Minibinder variants against an EFG/EF2 domain-containing protein

The target was a translation elongation factor EFG/EF2 domain-containing protein.

Target sequence: MTDSRTGVLARPVRGVKAYSRQTFGACVPTFGIVELDFEPLPEGVAASCEFACTAQPEPEPEYEKALVQGVMRELAGEGTEDPEGRRGGPVSARVVVRALKWHWVDSCEMVFVRLGALAVREALACVEEEREPRPIATRVRLFF

Starting binder: SPIKEFAKIILDLADKATTEEQVDKLWHAVIPKMLKETDPENYEIYHAVFERLEEVANEILQQ

Modelled complex:
Amino acid sequence: MTDSRTGVLARPVRGVKAYSRQTFGACVPTFGIVELDFEPLPEGVAASCEFACTAQPEPEPEYEKALVQGVMRELAGEGTEDPEGRRGGPVSARVVVRALKWHWVDSCEMVFVRLGALAVREALACVEEEREPRPIATRVRLFF
Amino acid sequence: SPIKEFAKIILDLADKATTEEQVDKLWHAVIPKMLKETDPENYEIYHAVFERLEEVANEILQQ
Repeated sequence: MTDSRTGVLARPVRGVKAYSRQTFGACVPTFGIVELDFEPLPEGVAASCEFACTAQPEPEPEYEKALVQGVMRELAGEGTEDPEGRRGGPVSARVVVRALKWHWVDSCEMVFVRLGALAVREALACVEEEREPRPIATRVRLFF
Repeated sequence: SPIKEFAKIILDLADKATTEEQVDKLWHAVIPKMLKETDPENYEIYHAVFERLEEVANEILQQ
């Protein structure tokens, strides 16, 4: 029986790929692709998110900060996409960003906040469901 | 070039796709290549493919 340990990631989940997919005819910039590795940390060790990206053409995109925000909020159990607004308690993991792909015209910061949160949810689901990650998509939500 | 030939294959398949599942399979073939691409010219080729897949997916959803 795999113990659902509050506060820890039970095993590594590597190669989590999340991408933004526009599924309704909005003309809002929505492009983004990320790849993250999730490594366990001992209980009581704070979560972290660090970059070990392979060669990127562009330095210093604001999108790195947005991705970290999405990852860290979701690990803390503070994700906002769920109507109930909560997952169990915080989960501590060492997150390593392996790739962040963006486009001059077609990306925005909110995309990467959402991709960070989505990648965390996939990693946690992989542990719970005892499966490997598959590329997972989000879509832009328009609030009117 | 191999990247342009790959892109042509994906675009040809995208033009024939009629379901979201078919488009998703094409996305999943492109995503790993884009994640590893570092050459600006090649990146733009993959990005154009990505945009075409978005167009096809939207057309399918609007049927």

Every structure and every effect on binding described here came from computation, not from experiment.

Candidate 1. The variant assessed was Leu35→Met, and its predicted binding was far weaker than that of the reference, the starting design. Leu35, on binder helix 2, packed against target Lys17, Ile33 and Glu35, all strand residues. Methionine kept the latter two but lost Lys17. Both side chains are hydrophobic, so leucine's branched shape probably mattered, and leucine stayed.

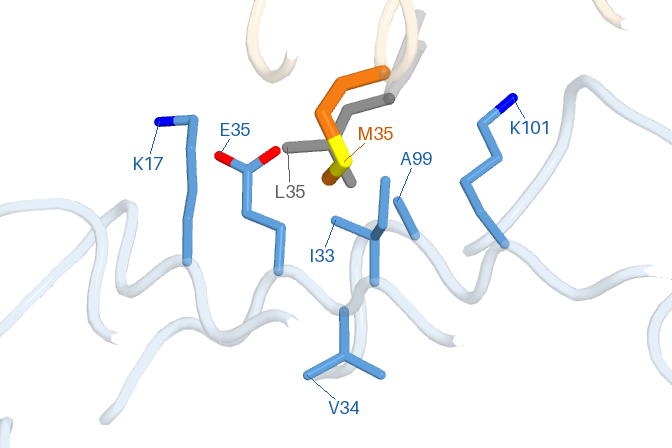
Leu35→Met near target Lys17, Ile33 and Glu35, with the old side chain gray, the new one orange and target residues blue. In every panel, a dashed line is a polar contact in that particular model; a bond that most other predictions lack is treated as absent in the text.

Candidate 2. The Asn58→Phe variant was predicted to bind about as tightly as the reference. Asn58, on binder helix 3, only grazed the target loop at Gln22, Thr23 and Phe24. The new ring lay against target Phe24 and Phe144, and binder His28 gained a hydrogen bond to the backbone of target Pro135. The added contacts brought no clear benefit, and the mutation was dropped.

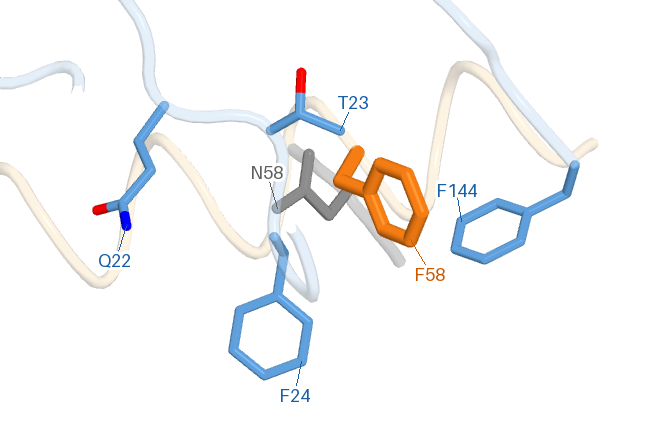
Asn58→Phe beside target Gln22, Thr23, Phe24 and Phe144.

Candidate 3. When Leu35→Phe/Glu37→Asp was modeled, it appeared to impair binding severely. In the reference, binder Leu35 rested on the target strands, and Glu37, in the following loop, made a backbone hydrogen bond to target Lys101. The variant could not be placed reliably, so its contacts were unknown. The loss could not be assigned to either mutation, and neither was kept.

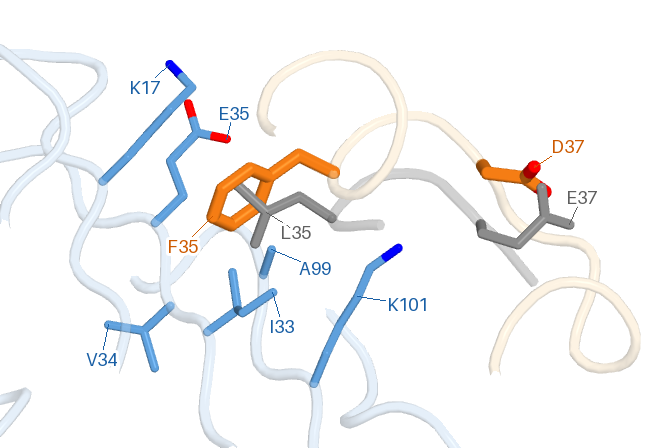
Leu35→Phe/Glu37→Asp with target Lys17, Ile33, Glu35 and Lys101.

Candidate 4. For Leu35→Asn, computed binding was much weaker than that of the reference, and no trustworthy bound arrangement emerged. Asparagine is close to leucine in size, but its polar amide was presumably a poor partner for target Ile33 and the aliphatic stems of Lys17 and Glu35.

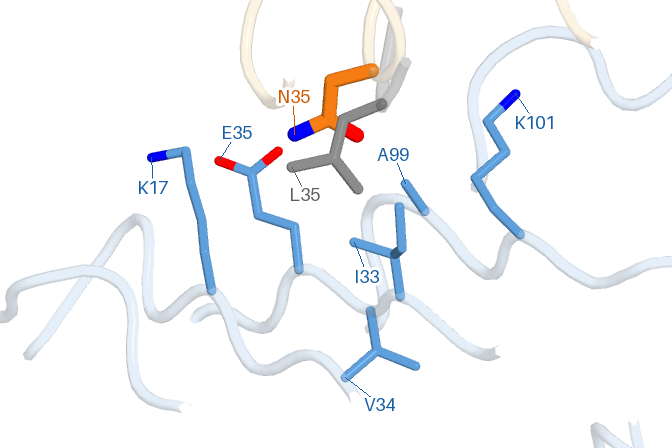
Leu35→Asn, laid onto the earlier design's pose, near target Lys17, Ile33 and Glu35.

Candidate 5. With Glu54→Asp, the binder was expected to hold the target about as well as the reference did. Glu54, on binder helix 3, skimmed target Ser20, Gln22 and Thr30. The shorter aspartate packed against Gln22 and hydrogen-bonded to its backbone, and the bond from binder His28 to target Pro135 appeared again. Either acid seemed acceptable beside this loop, and glutamate was retained.

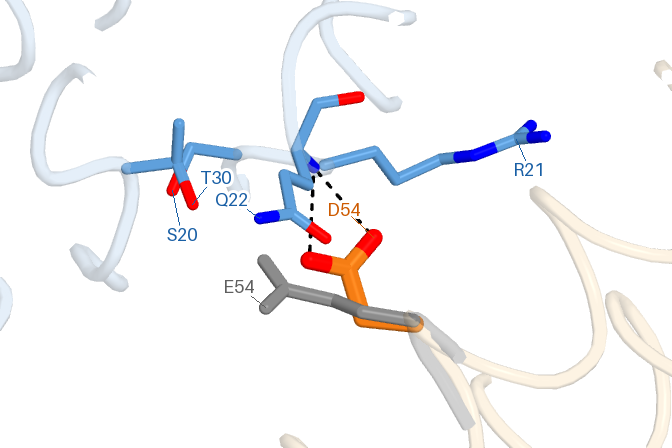
Glu54→Asp next to target Ser20, Arg21, Gln22 and Thr30.

Candidate 6. Modeling Leu35→Trp suggested a large loss of binding relative to the reference. The complex was too uncertain to read contacts from, but the bulky indole plausibly did not fit where leucine had met target Lys17, Ile33 and Glu35.

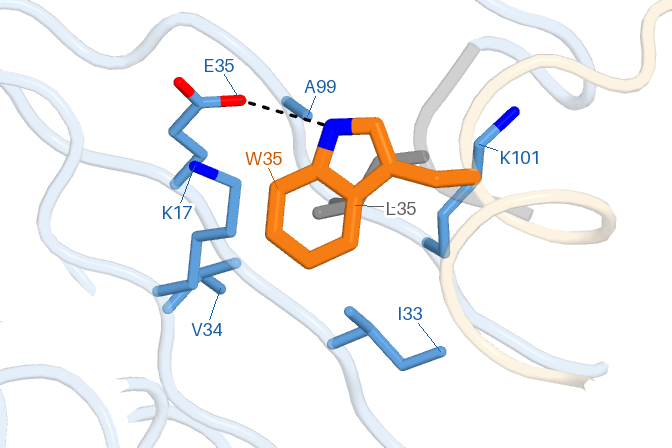
Leu35→Trp among target Lys17, Ile33, Val34 and Glu35.

Candidate 7. Predicted binding for Leu61→His was on par with the reference. Leu61, near the end of binder helix 3, leaned on target Thr23, whereas histidine found no lasting partner. That hydrophobic contact apparently contributed little, and the reference was unchanged.

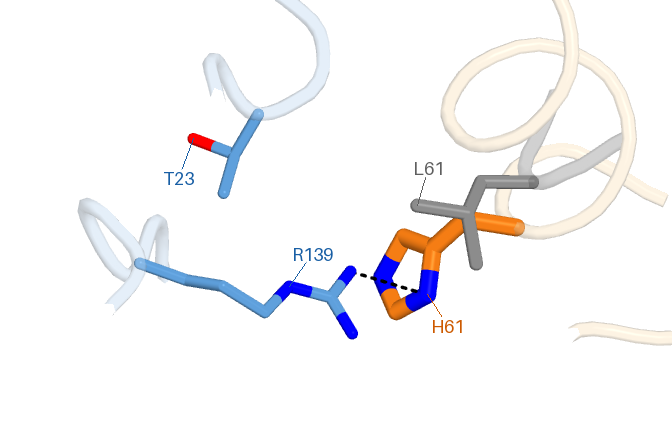
Leu61→His with target Thr23 and Arg139.

Candidate 8. The Leu35→Glu variant was predicted to bind far less tightly than the reference, and it had no dependable position on the target. A carboxylate might in principle pair with target Lys17. It would also sit by the target's nonpolar Ile33 and acidic Glu35, probably a poor exchange for leucine's packing.

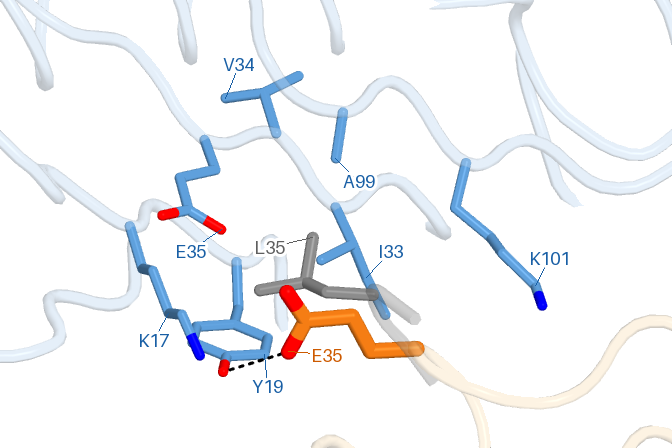
Leu35→Glu near target Lys17, Tyr19, Ile33 and Glu35.

Candidate 9. The mutation modeled here was Tyr43→Phe, and it appeared to enhance binding. Tyr43, on binder helix 3, packed against target Lys101 and hydrogen-bonded to the backbone of Trp102. Phenylalanine gave up that bond, kept Lys101 and added target Phe31. Elsewhere, binder His28 bonded to the backbone of target Pro135, while binder Phe50 lost touch with target Ile33. Removing the hydroxyl may have let the ring settle into better hydrophobic packing. This variant became the reference.

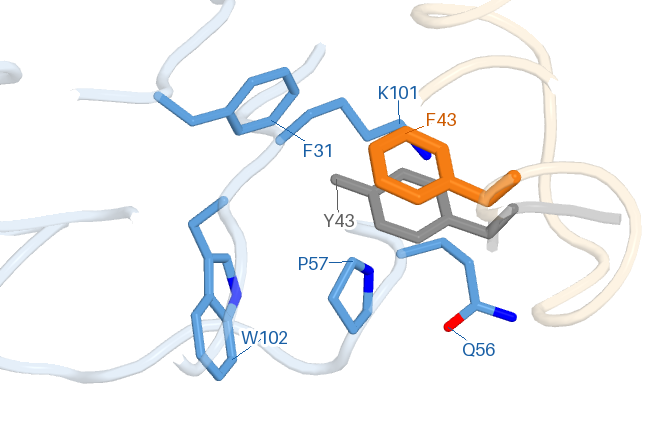
Tyr43→Phe beside target Phe31, Lys101 and Trp102.

Candidate 10. For Glu37→Trp, computed binding was weaker than that of the new reference. The binder loop kept its backbone hydrogen bond to target Lys101, but binder Phe43 no longer packed against that lysine, while binder Phe50 regained target Ile33. Replacing an acid near Lys101 with a large ring may have disturbed both charge balance and packing. Glutamate stayed.

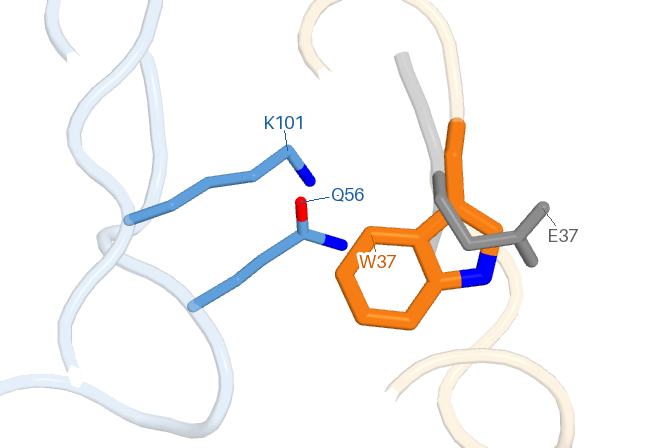
Glu37→Trp with target Gln56 and Lys101.

Candidate 11. The His47→Tyr variant was expected to bind about as tightly as the reference. At this position on binder helix 3, both rings contacted target Phe31 and His103 and hydrogen-bonded to Asp106, which likely explained the tie. Binder Phe50 picked up target Ile33, and binder Gln62 lost target Phe24. The mutation was not carried forward.

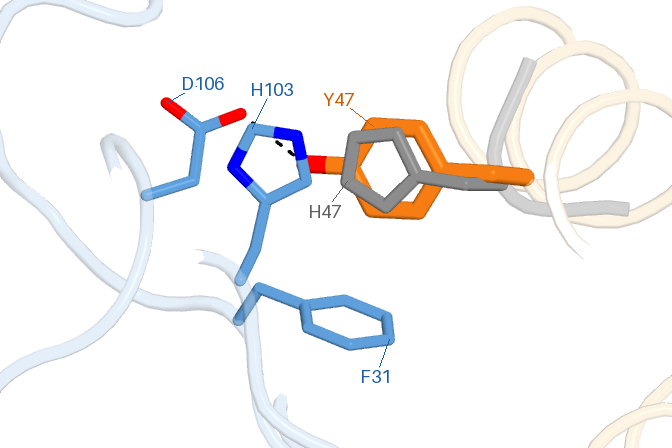
His47→Tyr near target Phe31, His103 and Asp106.

Candidate 12. In the model, Trp27→Phe appeared to strengthen binding. On binder helix 2, both the old and the new ring lay against target Tyr19 and Arg21, so the contacts did not explain the gain. The smaller ring may simply have fitted more comfortably. Phe27 joined Phe43 in the reference.

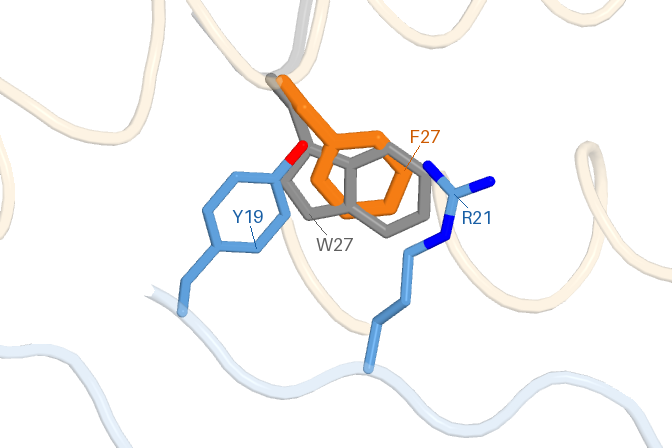
Trp27→Phe beside target Tyr19 and Arg21.

Candidate 13. The variant assessed was Phe43→Tyr/Asn58→Tyr, and its predicted binding was weaker than the reference's. Binder Tyr43 recovered the bond to the backbone of target Trp102 but lost Phe31. Binder Asn58 had by now been packing against target Phe24 and bonding to its backbone, whereas Tyr58 touched Thr23 and Phe24 without that bond. Binder Glu55 also reached target Phe24, and binder Thr38 left target Gln56. Undoing candidate 9 plausibly contributed, but Tyr58 was never tested alone. Both mutations were dropped.

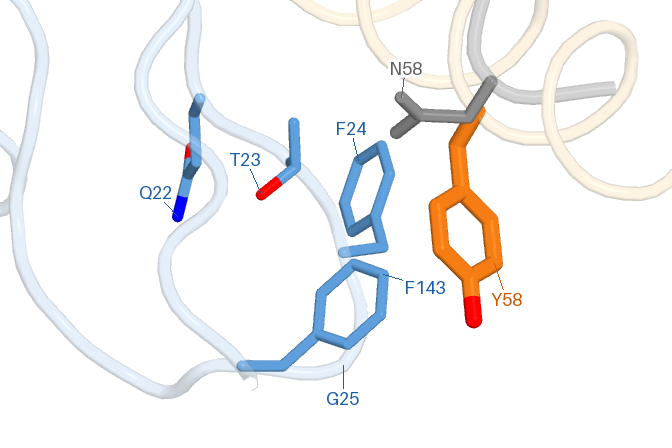
Asn58→Tyr with target Gln22, Thr23, Phe24 and Gly25.

Candidate 14. With Glu54→Lys, the binder was predicted to bind about as well as the reference. Glutamate had contacted target Arg21 and Gln22, bonding to the latter's backbone. Lysine lay along target Arg21 and Thr23 and hydrogen-bonded to Thr30. Binder Phe50 gained target Ile33, but helix 2 lost its bond to target Pro135 and some packing against Lys17 and Val34. Gains and losses seemingly canceled, and Glu54 remained.

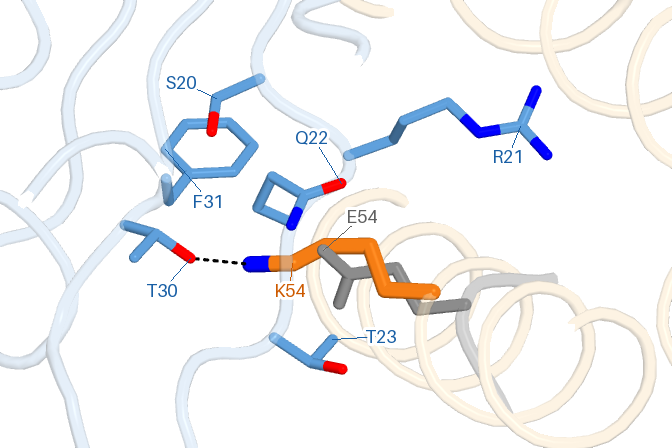
Glu54→Lys among target Arg21, Gln22, Thr23 and Thr30.

Candidate 15. When His47→Phe/Glu51→Lys was modeled, it appeared to improve binding. Glu51, on binder helix 3, had held a negative charge close to target Asp106, and lysine formed a salt bridge there instead. One turn away, binder Phe47 lost histidine's hydrogen bond to Asp106 but packed against target Phe31, His103 and Asp106. Turning repulsion into attraction was a reasonable explanation, although neither mutation was isolated to show its share. Both entered the reference.

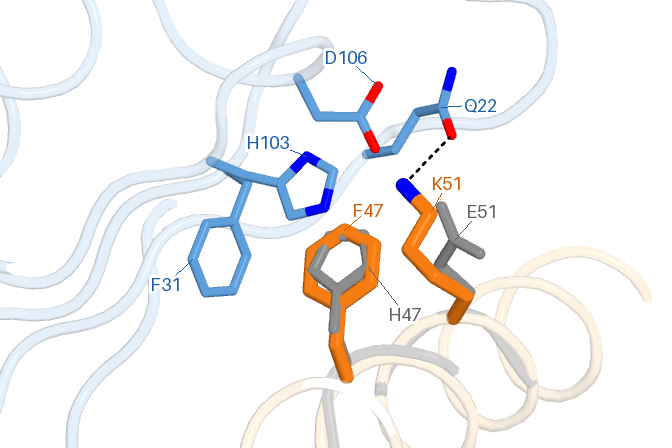
His47→Phe/Glu51→Lys near target Phe31, His103 and Asp106.

Candidate 16. Computed binding for Phe50→Arg fell below that of the reference. From binder helix 3, Phe50 spanned target Tyr19, Arg21 and Phe31. Arginine kept only Phe31, and binder Thr38 lost target Gln56. The site probably preferred an aromatic ring to a positive charge beside target Arg21, and phenylalanine was kept.

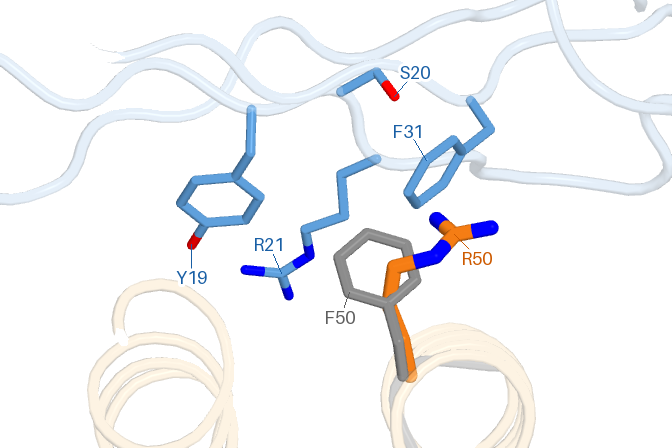
Phe50→Arg with target Tyr19, Ser20, Arg21 and Phe31.

Candidate 17. The Met34→Asp variant was predicted to bind much less tightly than the reference. Met34, on binder helix 2, covered target Phe31 and Ile33, while the short aspartate reached only Ile33. The binder also lost contacts with target Val34 and Gln56 and the hydrogen bond from its Glu44 to target His103. New packing against target Pro57 and Ile33 did not compensate. Placing a charge on this hydrophobic patch was the likely cost, and methionine stayed.

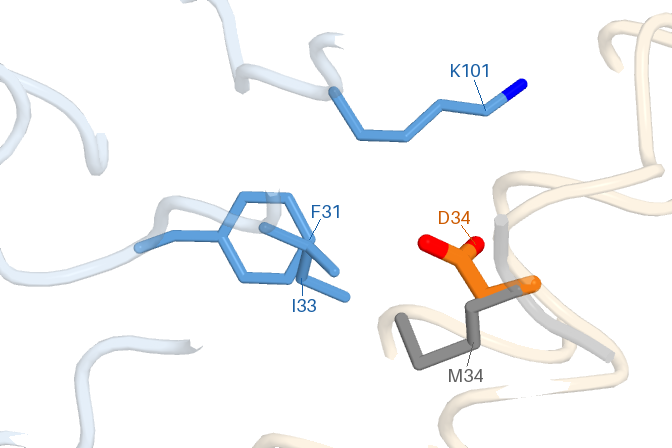
Met34→Asp beside target Phe31, Ile33 and Lys101.

Candidate 18. Modeling Gln62→Ala suggested essentially unchanged binding. Gln62, near the binder's C-terminus, only brushed target Phe24, and alanine packed against it. Binder Glu20 gained a salt bridge with target Arg141 and binder Leu61 met target Phe144, while binder Asn58 lost its bond to the Phe24 backbone. The glutamine seemed dispensable, but with no clear gain the reference stood.

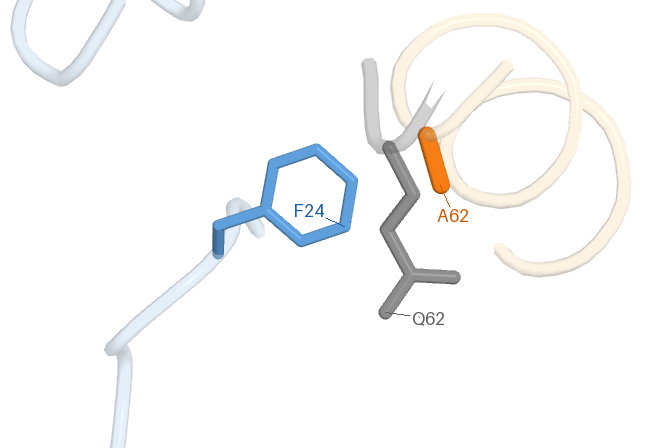
Gln62→Ala next to target Phe24.

Candidate 19. For Leu35→Tyr, predicted binding was far weaker than that of the reference. Tyrosine kept leucine's contacts with target Lys17, Ile33, Val34 and Glu35, added Ala99, and hydrogen-bonded to the backbones of Ala18 and Val34. These local contacts did not explain the drop. However, binder His28 lost its bond to target Pro135 and binder Thr38 left target Gln56, so accommodating the ring may have shifted the binder. Leucine was retained.

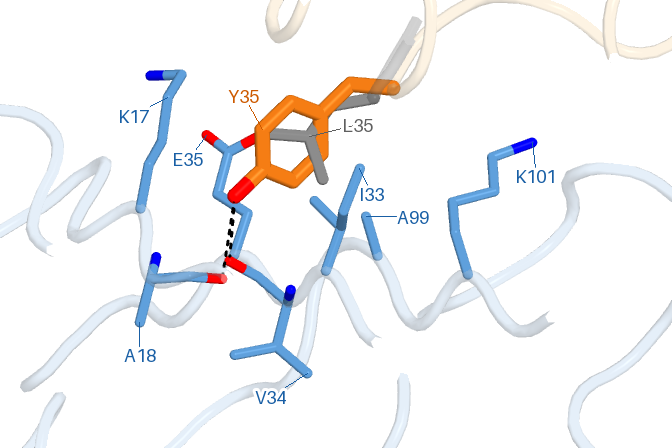
Leu35→Tyr among target Lys17, Ala18, Ile33, Val34, Glu35 and Ala99.

The best design overall was candidate 15, carrying Trp27→Phe/Tyr43→Phe/His47→Phe/Glu51→Lys. Its predicted binding was far better than that of the starting design, and its interface was modeled with confidence.

Final binder: SPIKEFAKIILDLADKATTEEQVDKLFHAVIPKMLKETDPENFEIYFAVFKRLEEVANEILQQ

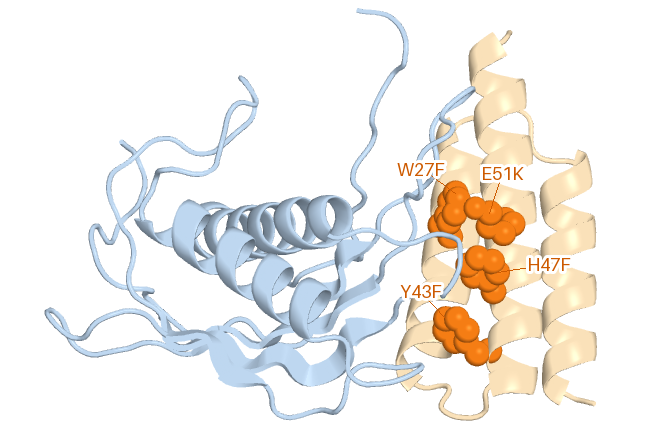
The whole final complex, with the target pale blue, the binder pale orange and the side chains that differ from the start as orange spheres.

The predictions favored a hydrophobic binder face over target Tyr19, Phe31 and Ile33. Binder position 35 wanted leucine, since every variant with methionine, an aromatic ring, an amide or an acid there fared far worse. Binder Met34 and Phe50 each did better than the charged replacement tried. Phenylalanine was preferred to tryptophan at binder position 27 and to tyrosine at 43, and the binder's Phe47 and Lys51 were favored as a pair near target Asp106.

Around that core, binder Glu20 and Asp24 formed salt bridges with target Arg21 and Arg139, and binder His28 and Ile31 packed against target Tyr19, although none of these positions was varied. Binder positions 54, 58, 61 and 62 tolerated the single mutations tried without benefiting. The predictions argued against reshaping the binder's Leu35, putting charges on its hydrophobic face or replacing its Glu37 with tryptophan. They also gave no reason to prefer a side chain merely because it made more contacts.